A broad, greasy surface studded with aromatic rings rewards nonpolar side chains, but it sits beside basic residues and exposed backbone that call for polar partners. That is the problem posed by this ArnR1-like winged helix-turn-helix domain-containing protein from Archaea. A binder has to cover the rings without leaving charges stranded among them, and still satisfy the polar rim.

The target sequence is: MVRKDYRSHVGVILRILEVIASQNSTGVTKIIRDANLAYNRAKTYLNRLEQRGYIERIEQGRSKPYRLTEKGREFLKVLRWAEGFFDSLGFPL

The starting minibinder is: HVSKKIRKEEELFVKFVIILLREYADFSEEEIEEVVKKLREEWKKNKEELSSEEYERRFRNQFRNFLPSMIALTEFFTGDEALLKELREALNN

In silico complex, binder last:
Amino acid sequence: MVRKDYRSHVGVILRILEVIASQNSTGVTKIIRDANLAYNRAKTYLNRLEQRGYIERIEQGRSKPYRLTEKGREFLKVLRWAEGFFDSLGFPL
Amino acid sequence: HVSKKIRKEEELFVKFVIILLREYADFSEEEIEEVVKKLREEWKKNKEELSSEEYERRFRNQFRNFLPSMIALTEFFTGDEALLKELREALNN
Repeated sequence: MVRKDYRSHVGVILRILEVIASQNSTGVTKIIRDANLAYNRAKTYLNRLEQRGYIERIEQGRSKPYRLTEKGREFLKVLRWAEGFFDSLGFPL
Repeated sequence: HVSKKIRKEEELFVKFVIILLREYADFSEEEIEEVVKKLREEWKKNKEELSSEEYERRFRNQFRNFLPSMIALTEFFTGDEALLKELREALNN
């Protein structure tokens, strides 16, 4: 999703999964910073992604970072396909 | 000139695009109209360049390749059970 006045749900989910995929595991603070999200919005998306099995929390001391599941990696491919498809029509998400 | 089956698949893809963009990509109705227009122009160009049989084979192959992604996006972003039913039925045909 290309940024504008405010990002869509699709664009935000894509950015979150990209940030998580860029490392083996990613904490909430880094996700919020790198995806440029308000904390409450980020938590809403992360809870939905976790509930549906796209991401999982790792028990790592007091830090509980996220990583992509296999389902999450496949969904990232789906989101990138959507991004590319609409971008090719001249309408970046 | 395309078959009834292909026309139904074209319209199902358009329906998916409208719902995704309106509800989860934050597109205005004017932007959605432009996307749909571009998509139909692309299909019209293909119909002019290919025989009916070649257009239908190419469109159906692409549509079927897209269906799993369309289902995944619809499951995650929308609670539109009717659209999900249509997409899943199309996958089985």

All structures and binding outcomes here are computed predictions, not measurements. Whether any of these designs really binds is unknown.

On the target, the greasy surface includes F75, V78, L79, W81, A82, F85, F86, L89, F91 and L93, with H9, V10 and I13 close by and R3, R48 and R52 supplying positive charge. The binder met it with three helices. Helix 1 placed F13, V17, L20 and L21 against the target's F85 and F86, and helix 2 laid E34, V35 and K38 over F91. Helix 3 brought F66, S69, A72, L73, F76 and F77 to the rest, with F76 reaching into a pocket that includes I13, L49 and F75.

The first variant was A72V. In the parent sequence, A72 sat on helix 3 and touched the target's F75 and V78. The swap left the score essentially unchanged, so A72 stayed. V72 met the same two residues, which suggests that a little more nonpolar bulk added nothing there.

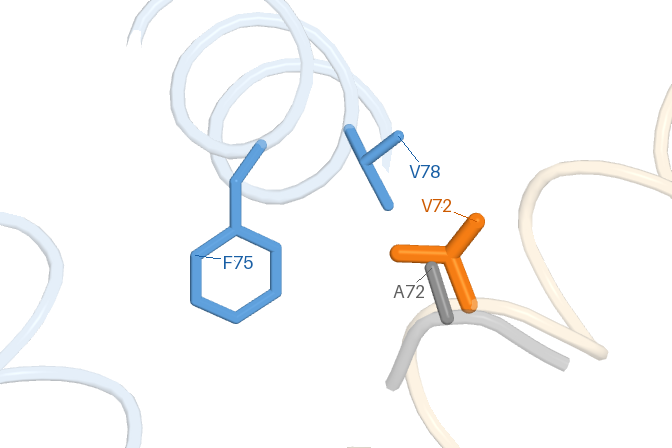
Close-up of A72V on binder helix 3, with the old side chain in gray, the new one in orange and the target's F75 and V78 in blue. Dashes in these pictures mark polar contacts in a single prediction; only those that persist from model to model count as bonds in the text.

Next came E34Q, on helix 2, where E34 lay against the target's F91. Expected affinity was again about level, and E34 was kept. Q34 held the F91 contact, though nearby K38 lost its own. The negative charge probably matters little beside an uncharged ring.

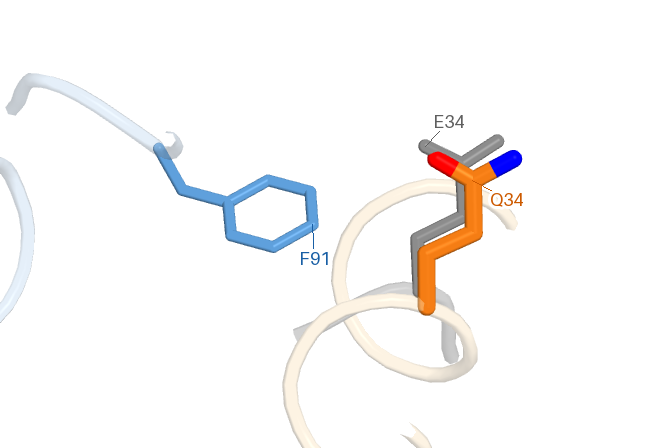
Close-up of E34Q on binder helix 2, beside the target's F91.

E31D shortened an acidic side chain one turn earlier on helix 2, where E31 only grazed the target's F91. By the score it was neither superior nor inferior, and the parent sequence stood. D31 made similarly faint contact with M1 and F91. The charge was the same and the contact slight both times, so a small effect is unsurprising.

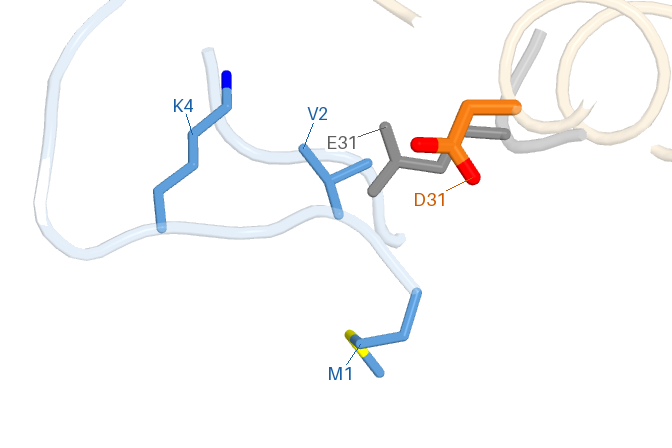
Close-up of E31D on binder helix 2, with the target's M1, V2 and K4.

E75P fell in helix 3, where the backbone of E75 hydrogen-bonded to the target's R52. This variant was inferior by a wide margin and was dropped. The model settled on no trustworthy pose, so there are no new contacts to interpret. Proline lacks the backbone N–H that helices use, and a disturbed helix is a plausible cause.

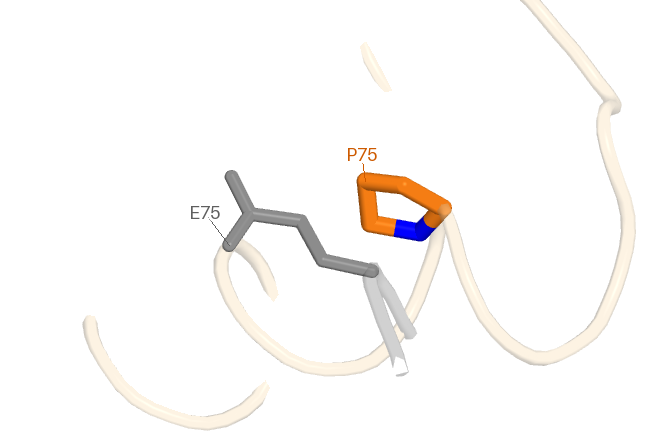
Close-up of E75P on binder helix 3, laid onto the earlier design's pose, with no target residue near enough to draw.

V35Y put a large, partly polar ring on helix 2 in place of V35, which had rested on the target's F91. The swap is expected to reduce affinity, and V35 was retained. Y35 packed against F85 and L89, and its side chain hydrogen-bonded to the backbone of F85 and G90. Yet the whole pose shifted, and the binder's F27 lost both F91 and L93. The larger ring was probably too big to fit without moving its neighbors.

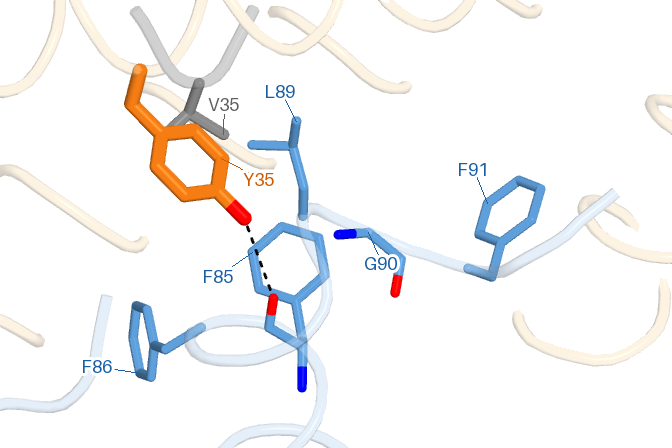
Close-up of V35Y on binder helix 2, with the target's F85, F86, L89, G90 and F91.

In F77S, a small polar residue replaced F77 near the end of helix 3, where the ring had touched H9, V10, I13 and L79. The loss in expected affinity was large, and the parent sequence was unchanged. S77 did little more than brush R52, and L73 exchanged W81 for L79. Serine is likely too short and too polar to replace that nonpolar contact.

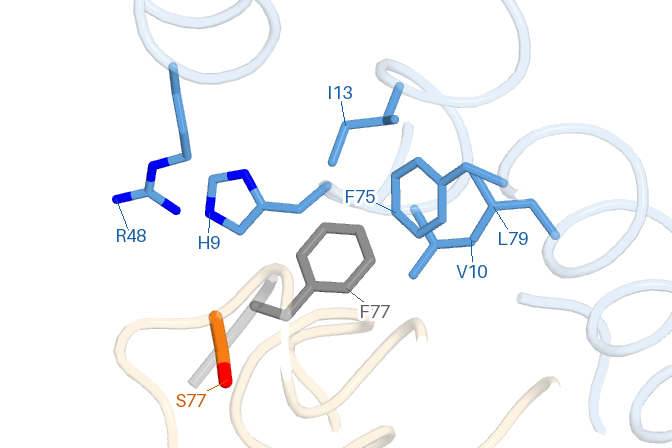
Close-up of F77S on binder helix 3, with the target's H9, V10, I13, R48, F75 and L79.

V35L returned to helix 2, again starting from V35 and its contact with F91. It scored on a par with the parent sequence and was not carried forward. L35 reached F86 and L89 as well as F91, and the side chain of K38 gained a hydrogen bond to the backbone of L89, while Y24 lost its packing on H9. Leucine is nonpolar like valine, which may be why the site accepted it.

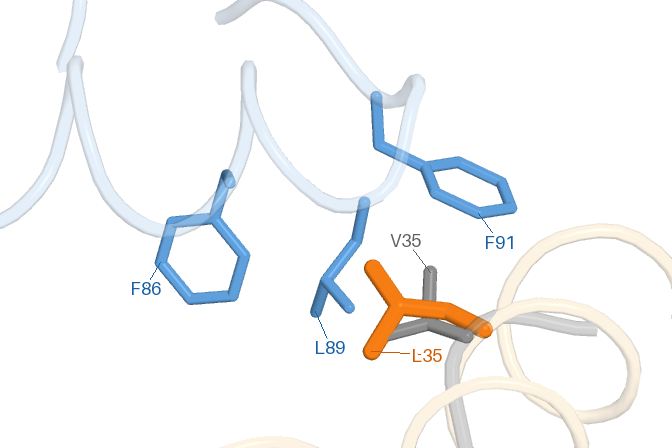
Close-up of V35L on binder helix 2, with the target's F86, L89 and F91.

S69E/E75R changed two positions on helix 3. S69 had packed on the target's V78 and W81, while E75 had offered its backbone hydrogen bond to R52. The pair was inferior by the score, and both original residues stayed. E69 still covered V78 and W81, but R75 only skimmed R52 and its backbone bond was gone. Like charges at R75 and R52 may have contributed, although the pair cannot show which swap did the harm.

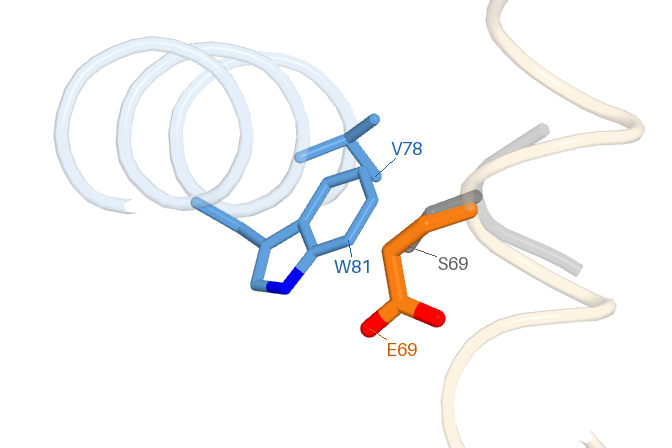
Close-up of S69E, from the S69E/E75R variant, with the target's V78 and W81.

T74V was also on helix 3, at a residue with no lasting contact with the target. Expected affinity did not move appreciably, and T74 remained. V74 made no lasting contact either, in keeping with a position away from the interface.

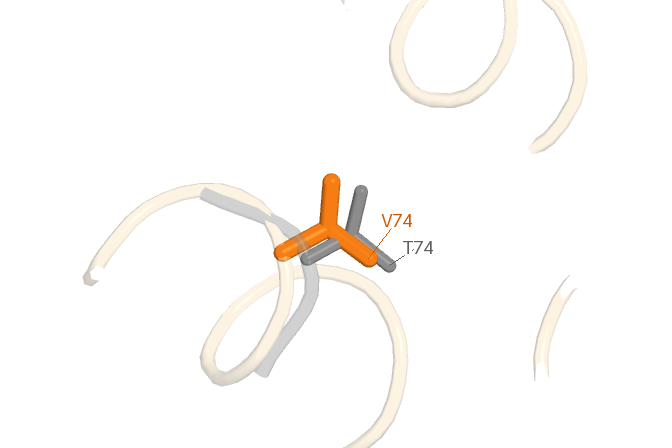
Close-up of T74V on binder helix 3, with no target residue near enough to draw.

L20E/A72P joined a swap on helix 1 to one on helix 3. L20 had packed on the target's F86, and A72 on F75 and V78. Together they are expected to enhance affinity, and this variant became the parent sequence. E20 kept touching F86, while P72 met Y54 and F75. V17, L39 and Q62 all gained contact with F85, but Y24 lost its backbone hydrogen bond with H9 and F66 lost W81. These mixed changes do not explain the gain, and neither swap can be given the credit.

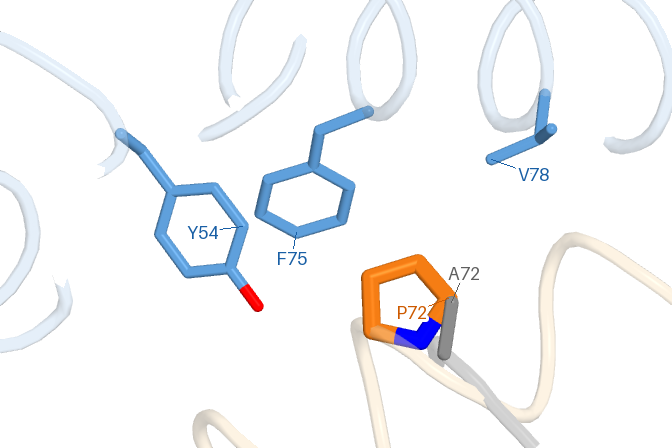
Close-up of A72P, from the L20E/A72P variant, with the target's Y54, F75 and V78.

E20F then replaced the new glutamate on helix 1, which had been touching only F86. This single swap was superior by the score, and F20 joined P72 in the parent sequence. F20 spread over V10, A82, F86 and L93, and the side chain of D26 gained a hydrogen bond to the backbone of H9. A large nonpolar ring probably suits this greasy patch better than a charged side chain.

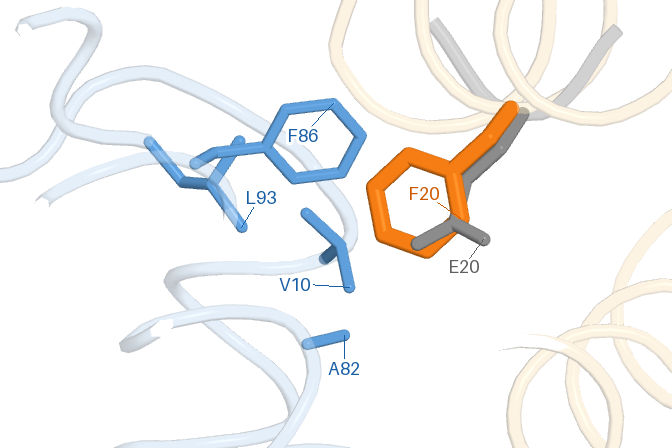
Close-up of E20F on binder helix 1, with the target's V10, A82, F86 and L93.

F77K revisited the end of helix 3, where F77 was now packed on H9 and I13. The score showed no real difference, so F77 stayed. K77 kept H9 but gave up I13. Lysine's long carbon chain can still pack, which may be why it avoided the large loss seen with serine in the earlier parent.

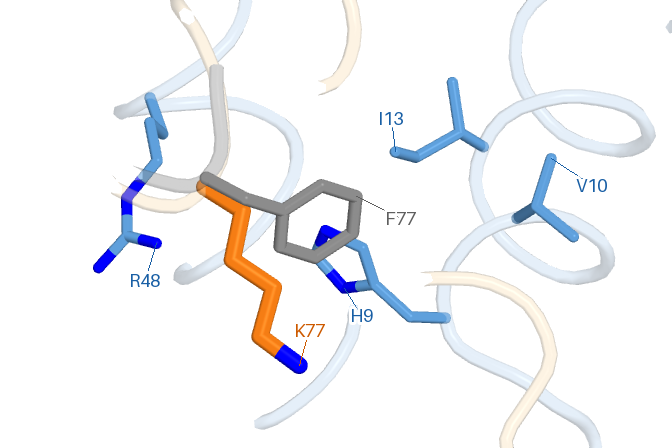
Close-up of F77K on binder helix 3, with the target's H9, V10, I13 and R48.

E34K/F66Q paired a charge reversal on helix 2 with the loss of a ring on helix 3. E34 had rested on F91, and F66 on W81, F85 and F86. The variant is expected to reduce affinity, and neither swap was kept. K34 still covered F91, whereas Q66 held only W81, and F20 lost A82. Replacing a nonpolar ring with a polar amide is a likely contributor, though the two swaps were not separated.

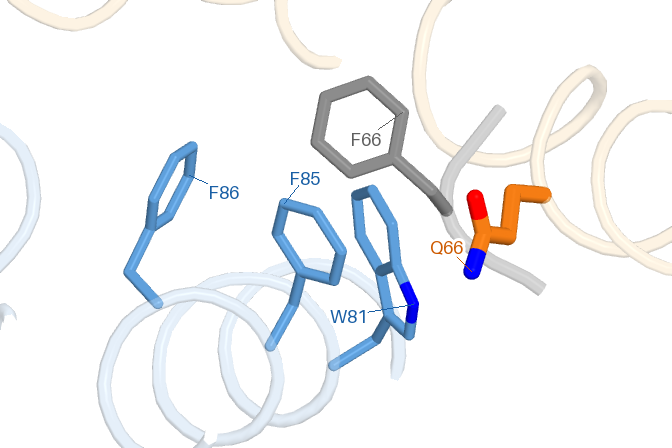
Close-up of F66Q, from the E34K/F66Q variant, with the target's W81, F85 and F86.

S69G stripped the side chain from S69, which touched the target's V78 from helix 3. It was inferior by the score, and S69 was retained. G69 made only marginal contact with V78, while P68 lost V78, P72 lost Y54 and L73 lost V10. Glycine has no side chain to pack and makes a helix more flexible, which could account for these scattered losses.

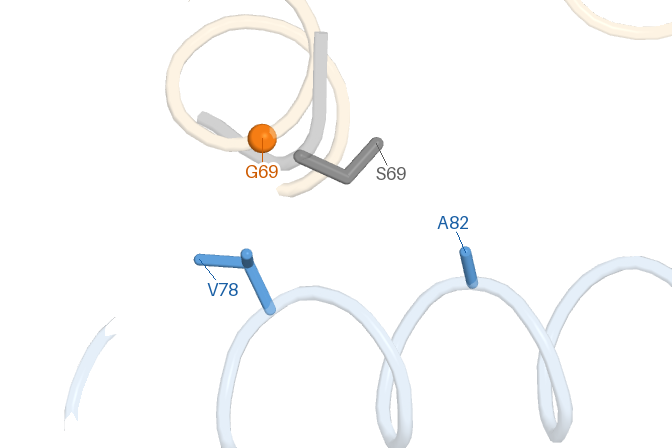
Close-up of S69G on binder helix 3, with the target's V78 and A82.

L39Y/F66R altered helix 2 and helix 3 together. L39 had packed on F85, and F66 on W81, F85 and F86. Expected affinity fell, and the parent sequence was left as it was. Y39 still met F85, and R66 kept W81 and F85 but not F86. A positive charge among these rings is a plausible burden, but L39Y may share the blame.

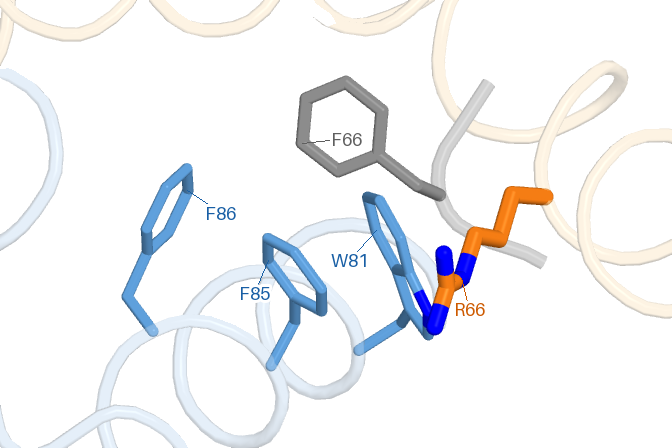
Close-up of F66R, from the L39Y/F66R variant, with the target's W81, F85 and F86.

Q62V/P72W made two swaps on helix 3. Q62 had touched F85, and P72 had touched Y54 and F75. The score barely registered the change, and Q62 and P72 both stayed. V62 had no lasting contact, while W72 packed on Y54, K71, E74, F75 and V78 and hydrogen-bonded to Y54. Elsewhere, F20 lost A82 and L39 lost F85, so the broad reach of tryptophan may have been offset by losses.

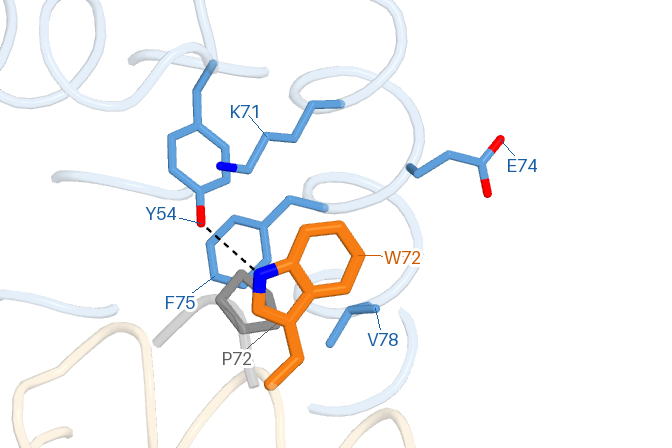
Close-up of P72W, from the Q62V/P72W variant, with the target's Y54, K71, E74, F75 and V78.

F77V exchanged the ring of F77, still packed on H9 and I13, for a smaller nonpolar side chain. The variant was superior by the score, and V77 entered the parent sequence. V77 touched only H9. Nearby, Y24 regained its backbone hydrogen bond with H9, and D26 exchanged its side-chain bond to the backbone of H9 for a backbone bond to R3. Valine may fit with less crowding, but the contacts alone do not settle why it scored higher.

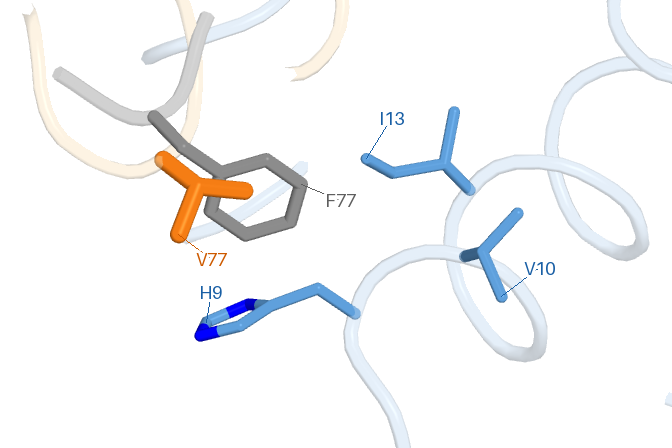
Close-up of F77V on binder helix 3, with the target's H9, V10 and I13.

The best design overall was this F77V variant, which differs from the starting sequence by L20F, A72P and F77V and is far superior to it by the score.

The final sequence is: HVSKKIRKEEELFVKFVIIFLREYADFSEEEIEEVVKKLREEWKKNKEELSSEEYERRFRNQFRNFLPSMIPLTEFVTGDEALLKELREALNN

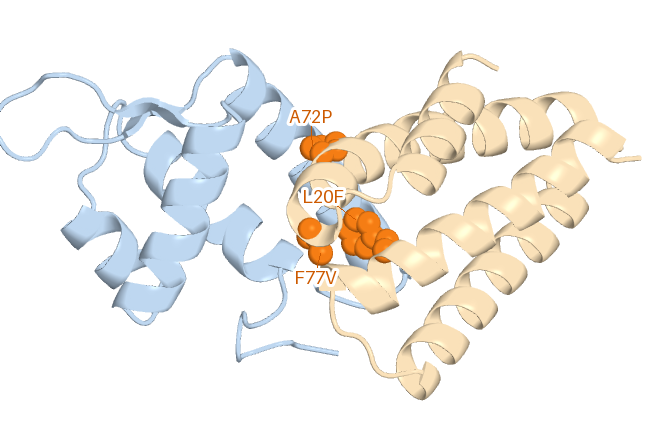
The whole final complex, with the target in pale blue, the binder in pale orange and the side chains that differ from the start shown as orange spheres.

The predictions favor a binder that covers this target's rings with nonpolar side chains from all three helices. On helix 1, F13, V17, F20 and L21 gather around F85 and F86, and position 20 favored phenylalanine over glutamate; phenylalanine was never compared directly with the original leucine. On helix 2, position 35 needs a modest nonpolar residue: valine and leucine scored alike, and tyrosine did worse. Position 34 accepted glutamine in place of glutamate, while lysine was seen only in a losing pair.

Helix 3 calls for the most care. F66 is best left as a ring, since both polar replacements lost, though each came with a second swap. Serine suits position 69 better than glycine, and glutamate there remains doubtful because it was tested only alongside E75R. Position 72 tolerated alanine, valine and proline, and tryptophan paired with Q62V brought no gain; proline's own contribution is unproven. Position 77 should keep packing on H9. Valine was favored there, lysine matched phenylalanine, and serine was costly in the earlier parent.

The polar rim is served largely by backbone hydrogen bonds: Y24 to H9 and V10, A25 and D26 to R3, and F76 to R48. E31 adds a salt bridge to R3 in the final model. Proline at position 75 is the clearest thing to avoid, and arginine there is suspect. F76, which fills the pocket around I13, Y45, R48 and L49, was never varied, so its importance is inferred from its contacts alone.